Fitting an antibody to a bacterial tetrahydropterin synthase

The surface this antibody covers on bacterial 6-carboxy-5,6,7,8-tetrahydropterin synthase is a patchwork of helices and loops. Exposed hydrophobic side chains, including a methionine, a proline, a phenylalanine and a tryptophan, lie among charged and polar neighbours.

The target sequence is: MYTVIKRIEVSASHRLHLSYQSKCENLHGHNWVITVYCRARELNEDGMVVDFTKIKTMVKDRLDHRDLNEVLPFNPTAENIARWVCDNVDCCYKVEVRESEGNVAVYEED

The binder is an antibody Fv, which starts as: VH: EVQLVESGGGLVQPGGSLRLSCAASGFDITSSQISWVRQAPGKGLEWVASIRKDGSKTDYADSVKGRFTISADTSKNTAYLQMNSLRAEDTAVYYCARVDQIYYFDSLWGQGTLVTVSS VL: DIQMTQSPSSLSASVGDRVTITCRASQDIFKFFAWYQQKPGKAPKLLIYSGHFLVSGVPSRFSGSGSGTDFTLTISSLQPEDFATYYCQQGWDTRWTFGQGTKVEIK

Predicted starting complex, target first:
Amino acid sequence: MYTVIKRIEVSASHRLHLSYQSKCENLHGHNWVITVYCRARELNEDGMVVDFTKIKTMVKDRLDHRDLNEVLPFNPTAENIARWVCDNVDCCYKVEVRESEGNVAVYEED
Amino acid sequence: EVQLVESGGGLVQPGGSLRLSCAASGFDITSSQISWVRQAPGKGLEWVASIRKDGSKTDYADSVKGRFTISADTSKNTAYLQMNSLRAEDTAVYYCARVDQIYYFDSLWGQGTLVTVSS
Amino acid sequence: DIQMTQSPSSLSASVGDRVTITCRASQDIFKFFAWYQQKPGKAPKLLIYSGHFLVSGVPSRFSGSGSGTDFTLTISSLQPEDFATYYCQQGWDTRWTFGQGTKVEIK
């Protein structure tokens, strides 16, 4: 079983829709760290689990220097971003999204 | 139960205007992305317009840009498609749909409303 | 805009047949891709998202595969209720595009 890990940093803003009043309902920015975990038993024809450059391009082109509320069709919590990245990257089984130091959400496939 | 119901379709002459409505039940329409998708008789699906949650951004197909405007009204829980300078090729059934947060694609659809543009 | 080209435009098949429909994107869209089913007089129904995940309640005889530019929908054993038109859709660009559709008819 081969495992590859890609760590990506993006600068992006968001605001959250919450059931209660919060400062998170105002637009604010973070330096996000997104760690993508992919695995396969067999490598592809180029000898890779997945192309690291494709993972980076997908994440950065969509999210970097963007307002996440404008570019994502859902409430952009770290949890929802983690799942969305995992669902949309080949061979991905786990994504960690660090919103800020100490605040990390993890989505992992069963 | 959640649903979307379109209304406002009908017969209109070329160059005319219509406003379609997409009424939401069971959820706040401004908390989700809403799309309009049309289908000409006997033809395939064509995406027309989308509005992000809270109206933060709108997007349009090239075929309608400058003629159609998508909007949402929180107080009426309704999205709208204002259609101006209508052409015969705009004749279609118009669906509104909501992007599902889990699926990230249109999973909740209305029944559609027919717009006919004819002399 | 990103062009989505489906093949074939139509096909005839019998109950129990294995049916395969393909869709090609004009550029890399990663897995930002969905399949829809539409029956006459009805709104489209989302079947598959992110290239291969089944929407809840969709029968397991439906499967999706592909990433990048080439995507496939397979029905492993066609049932009477599967006669419909199928559409692919890209979701990478905010200006979404559909394929032209594939009509599946009973032989």

Every structure and binding outcome here is computed rather than measured. Each step makes one or more substitutions in the parent sequence, meaning the best design so far. Numbering runs sequentially along each chain, with no antibody scheme. Binder residues are labelled heavy-chain or light-chain, and all others belong to the target.

Does light-chain S50G strengthen how the binder holds onto the target? This CDR-L2 serine rests against Asp87 and hydrogen-bonds to Asn88.

Prediction: No, binding gets much weaker, and no reliable pose emerges. Glycine removes the hydroxyl and frees the backbone, probably costing both a hydrogen bond and some loop order.

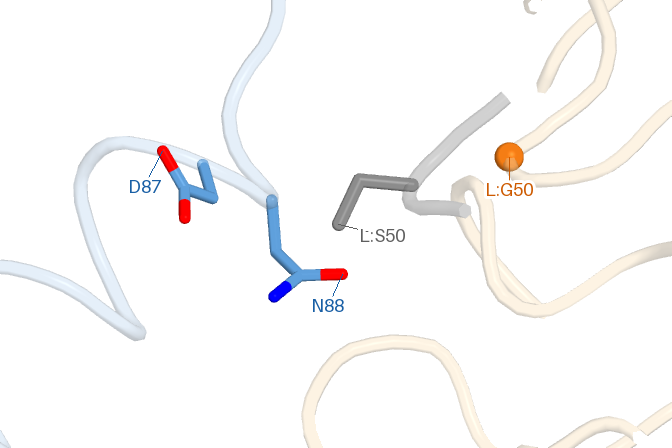
Light-chain S50G beside Asp87 and Asn88, with the old side chain gray, the new one orange and target residues blue. These views use one predicted model apiece and draw its polar contacts as dashes; some don't hold up in repeat predictions, and the text doesn't count them.

Could light-chain Y49R give the binder a tighter hold? This framework tyrosine only grazes Arg83 and Asp87.

Prediction: No, a far looser hold, with the binder's placement uncertain. Such faint contacts do not explain the loss. The ring may instead support the neighbouring binding loops.

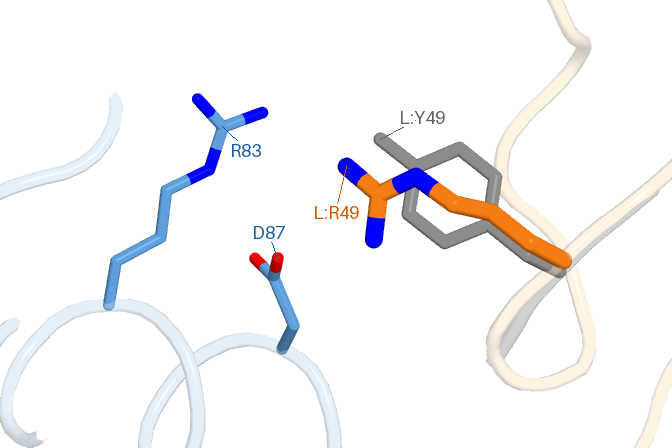
Light-chain Y49R, laid onto the parent's pose, near Arg83 and Asp87.

Does the heavy-chain Y104P variant retain less affinity than the parent sequence? This CDR-H3 tyrosine lies against Phe74, Trp84 and Asp87, and hydrogen-bonds to the Trp84 backbone.

Prediction: Yes, it retains far less, and the model cannot settle on a complex. Proline offers neither a broad aromatic face nor a hydroxyl, and it may also distort the loop.

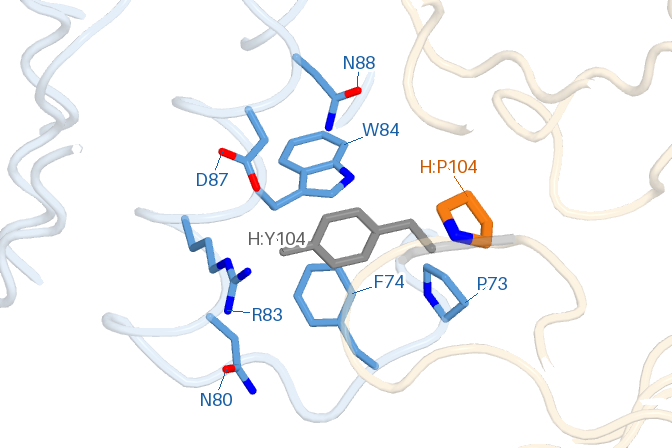
Heavy-chain Y104P with nearby target residues, including Phe74, Trp84 and Asp87.

Does heavy-chain K53E strengthen binding? The CDR-H2 lysine leans on His17 and Phe74.

Prediction: No, binding stays roughly where it was, and the parent is kept. Glutamate hydrogen-bonds to the Asn75 backbone, while heavy-chain Asp54 loses its bond to His17. The two effects may cancel, and a positive charge seems dispensable here.

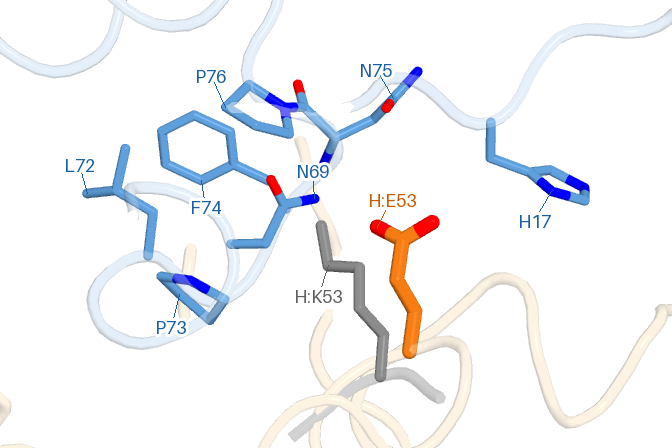
Heavy-chain K53E near His17, Phe74 and Asn75.

Could light-chain Y49D tighten the hold? Aspartate replaces the framework tyrosine that brushes Arg83 and Asp87.

Prediction: No, the hold is much looser, with no dependable pose. Both charges have now fared badly, which suggests that losing the tyrosine matters more than the sign of its replacement.

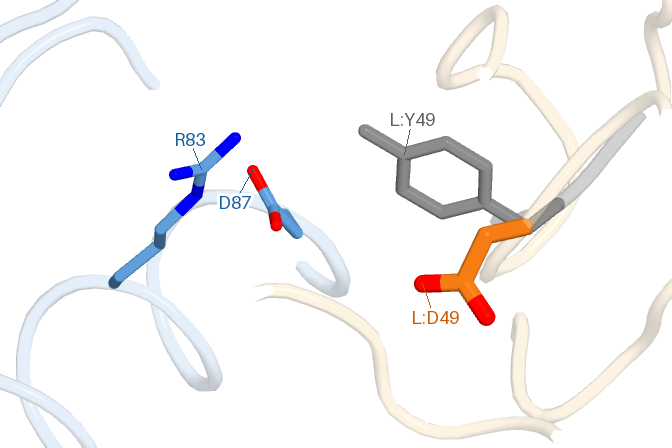
Light-chain Y49D near Arg83 and Asp87.

Does the heavy-chain D54G variant retain less affinity than the parent? This CDR-H2 aspartate hydrogen-bonds to His17.

Prediction: Yes, much less, and its docking is uncertain. The K53E variant lost that same bond with no net penalty, so the bond may be only part of the story. Glycine could also change the loop's shape.

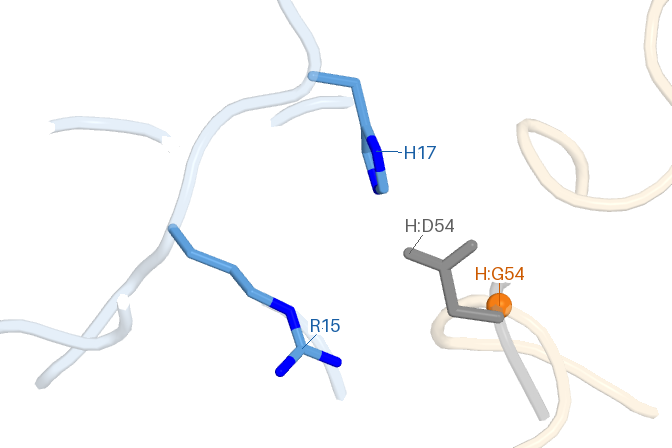
Heavy-chain D54G, laid onto the parent's pose, beside Arg15 and His17.

Does light-chain F30Y/F32K/W92D strengthen the binder's grip? All three original rings touch Met58. In CDR-L1, light-chain Phe30 also meets Lys54, and light-chain Phe32 meets Trp84 and Asn88. In CDR-L3, light-chain Trp92 lies against Asp61 and Arg62, bonding to the latter through its own backbone.

Prediction: No, binding gets far weaker, without a credible pose. Putting two charges into a hydrophobic cluster is a plausible cause, though the three substitutions cannot be judged separately.

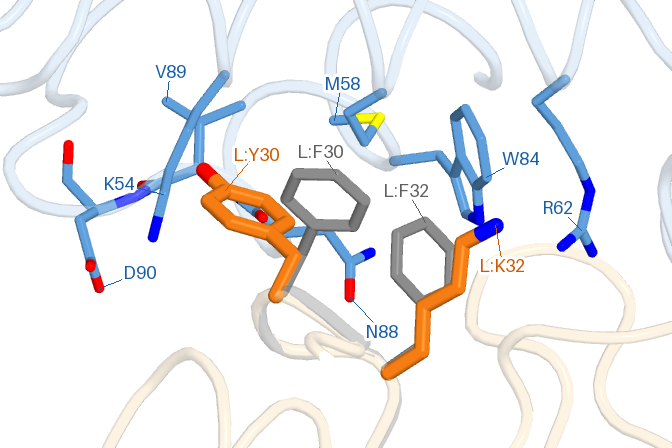
Light-chain F30Y and F32K, laid onto the parent's pose, near Lys54, Met58, Trp84 and Asn88.

Could light-chain K31T give a tighter hold? This CDR-L1 lysine lies along Asn88 and Asp90 and forms a salt bridge with Asp90.

Prediction: No, a much looser hold, and the binder has no well-defined position. Threonine is short and neutral, so it probably loses both the reach and the charge that suit this acidic spot.

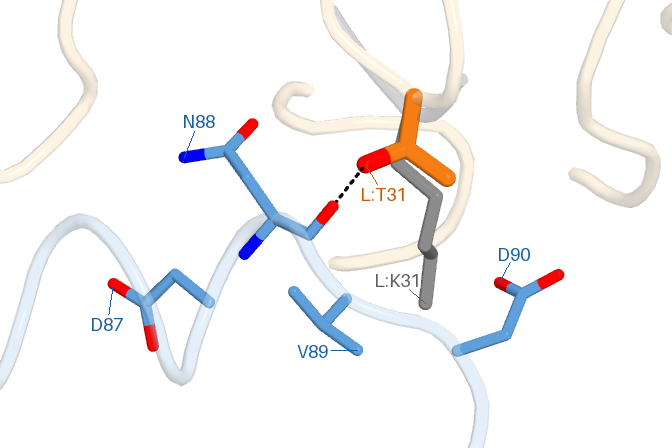
Light-chain K31T beside Asn88 and Asp90.

Does the heavy-chain I102K variant retain less affinity than the parent? The CDR-H3 isoleucine rests on Arg83.

Prediction: No, it holds more, and it becomes the parent sequence. The new lysine hydrogen-bonds to Arg83 through its own backbone. Since two positive side chains should repel, the gain may come from how the loop sits once the branched isoleucine is gone.

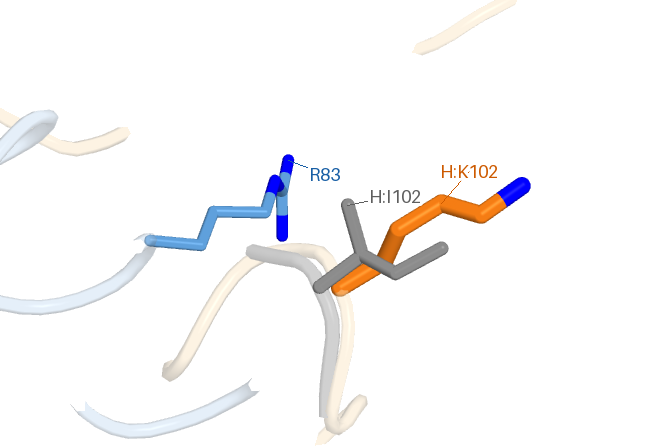
Heavy-chain I102K beside Arg83.

Does heavy-chain K53R with light-chain D28S/F30Y strengthen binding? In this parent, heavy-chain Lys53 touches His17, Phe74 and Asn75. In CDR-L1, light-chain Asp28 forms a salt bridge with Lys54, and light-chain Phe30 covers Lys54 and Met58.

Prediction: No, binding gets weaker. The arginine keeps its neighbours and adds a hydrogen bond to Asn75, but the serine makes no lasting contact and the tyrosine keeps only Met58. Letting go of Lys54 may outweigh the new bond, although no substitution is isolated.

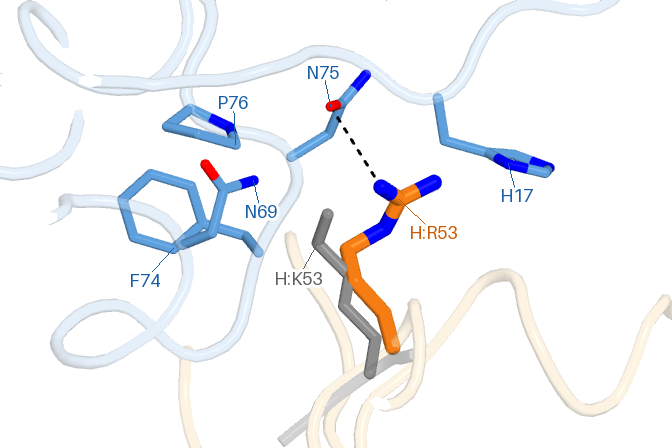
Heavy-chain K53R near His17, Phe74 and Asn75.

Could heavy-chain V99L give the binder a tighter hold? This CDR-H3 valine sits against Pro73.

Prediction: Yes, a tighter hold, and the leucine joins the parent sequence. It still meets Pro73, and its longer hydrophobic side chain may fit the ring better. The gain comes even though heavy-chain Gln33, Arg52 and Lys53 stop pressing on Pro73, Glu70 and Asn75, respectively.

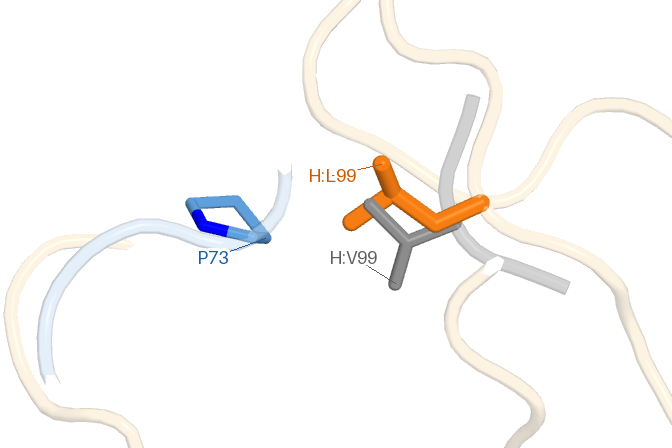
Heavy-chain V99L against Pro73.

Does the light-chain Y49Q variant retain less affinity than the parent? The tyrosine still makes only glancing contact with Arg83 and Asp87.

Prediction: Yes, it retains far less. Glutamine just brushes Asp87, so the contacts again explain little. With positive, negative and neutral replacements all doing poorly, a structural role for the ring looks likely.

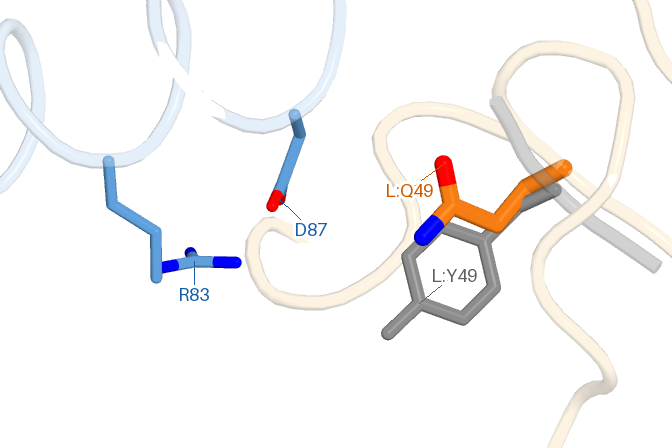
Light-chain Y49Q near Arg83 and Asp87.

Does light-chain F30V/K31S/F32I strengthen binding? In order, these CDR-L1 residues touch Lys54 and Met58; Asn88 and Asp90; and Met58, Trp84 and Asn88.

Prediction: No, binding gets much weaker. Valine meets Thr57 and Met58, serine keeps only Asn88, and isoleucine keeps Met58 and Asn88, while light-chain Trp92 picks up Thr57. Shrinking three neighbours together leaves this loop out of touch with Lys54, Trp84 and Asp90, which probably accounts for the drop.

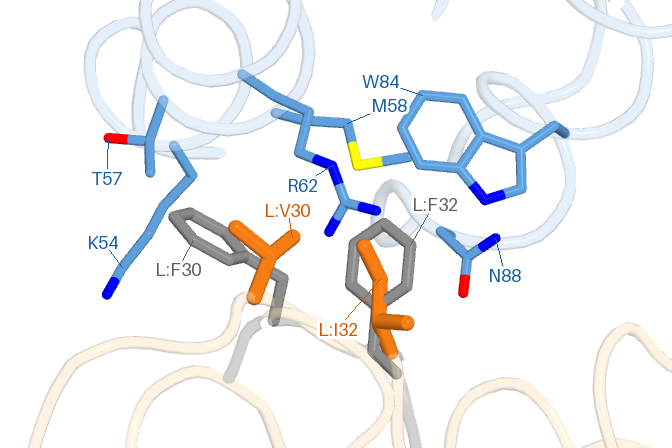
Light-chain F32I and F30V near Lys54, Thr57, Met58, Trp84 and Asn88.

Could heavy-chain Q101E with light-chain F32I/W96Y tighten the hold? Heavy-chain Gln101, in CDR-H3, rests on Phe74 and hydrogen-bonds to the Asn75 backbone. Light-chain Phe32 touches Met58, Trp84 and Asn88, while light-chain Trp96, in CDR-L3, has no stable target contact.

Prediction: Yes, a tighter hold, and all three are carried forward. Glutamate keeps the glutamine's contacts and adds a bond from its own backbone to Arg83. Isoleucine retains Trp84 and Asn88, and tyrosine grazes Pro73. CDR-H2 also engages more, with heavy-chain Arg52 against Leu72, heavy-chain Asp54 against His17, and heavy-chain Ser56 bonded to the Asn69 backbone.

The whole interface may have settled more snugly, but no single substitution can take the credit. F32I appears in both this step and the previous one, so its company evidently matters.

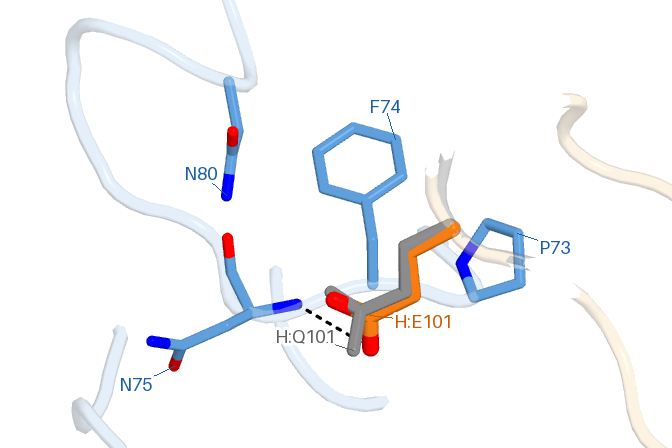
Heavy-chain Q101E near Pro73, Phe74, Asn75 and Asn80.

Does the heavy-chain L99D variant retain less affinity than the parent? The leucine lies against Pro73.

Prediction: Yes, it retains less. Aspartate still reaches Pro73, and light-chain Trp92 gains contact with Asp61. However, a proline ring offers a carboxylate nothing in return for shedding water, which fits the apparent preference for leucine.

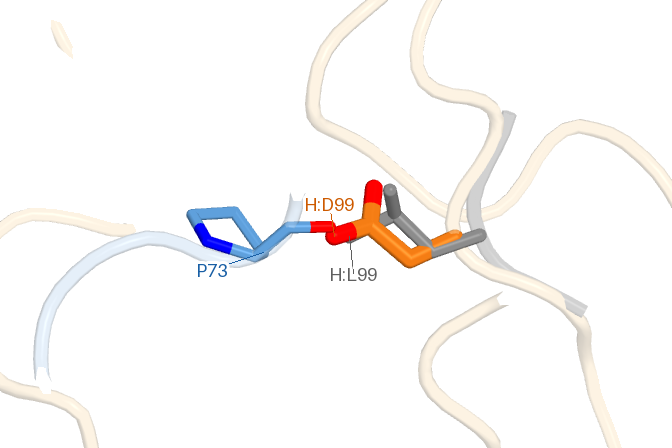
Heavy-chain L99D against Pro73.

Does heavy-chain K53M/E101Y with light-chain S50F strengthen binding? Heavy-chain Lys53 touches His17, and heavy-chain Glu101 engages Phe74, Asn75 and Arg83. Light-chain Ser50 rests on Asp87 and hydrogen-bonds to Asn88.

Prediction: No, binding gets far weaker. Methionine touches His17 and Asn75. Tyrosine keeps Phe74 and Arg83 but loses the Asn75 bond, and phenylalanine lies against Trp84, Asp87 and Asn88 without the serine's hydrogen bond.

Elsewhere, light-chain Lys31 regains a salt bridge with Asp90 but loses a backbone bond to Asn88, and light-chain Trp92 meets Asp61. Heavy-chain Arg52 slips off Leu72, and heavy-chain Tyr104 loses a bond to Arg83. Trading hydrogen bonds for bulk seems costly, though the blame cannot be divided.

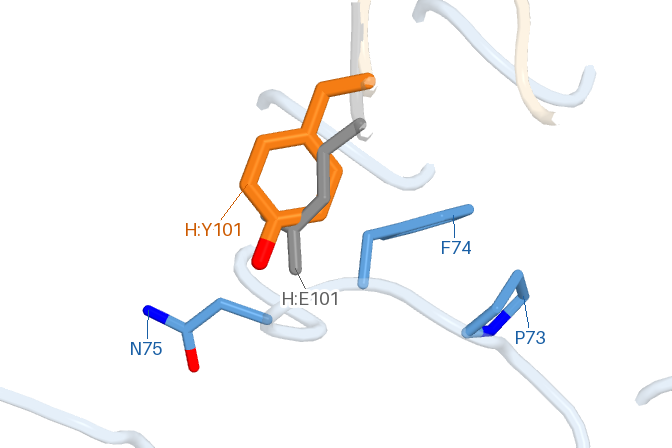
Heavy-chain E101Y near Pro73, Phe74 and Asn75.

The best design overall carries heavy-chain V99L/Q101E/I102K and light-chain F32I/W96Y. It is predicted to bind far better than the starting antibody, with a confidently modelled interface.

Its sequence is: VH: EVQLVESGGGLVQPGGSLRLSCAASGFDITSSQISWVRQAPGKGLEWVASIRKDGSKTDYADSVKGRFTISADTSKNTAYLQMNSLRAEDTAVYYCARLDEKYYFDSLWGQGTLVTVSS VL: DIQMTQSPSSLSASVGDRVTITCRASQDIFKIFAWYQQKPGKAPKLLIYSGHFLVSGVPSRFSGSGSGTDFTLTISSLQPEDFATYYCQQGWDTRYTFGQGTKVEIK

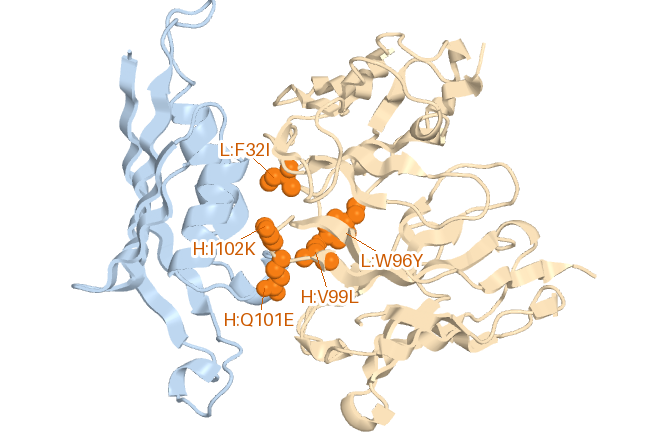
The final complex, with the target pale blue, the binder pale orange and the substituted side chains as orange spheres.

So what does this target want? In CDR-H3, the predictions favor leucine at heavy-chain 99 against Pro73, and tyrosine at heavy-chain 104, which spans Phe74, Arg83, Trp84 and Asp87 with both packing and hydrogen bonds. Between them, heavy-chain Lys102 and Glu101 offer their backbones to Arg83, though the glutamate was tested only alongside other changes. In CDR-H2, heavy-chain Asp54 suits His17, while heavy-chain 53 tolerates either charge.

On the light chain, the predictions favor the small hydrogen-bonding Ser50 by Asn88, the long, positive Lys31 by Asp90, and Tyr49 despite its slight contact. Combined substitutions also suggest keeping light-chain Asp28 opposite Lys54, and hydrophobic side chains at light-chain 30, 32 and 92 over Met58 and Trp84.

The changes they disfavor are glycine or proline in place of hydrogen-bonding residues, charges against the hydrophobic patches, shrinking CDR-L1 wholesale, and bulk added at the expense of hydrogen bonds.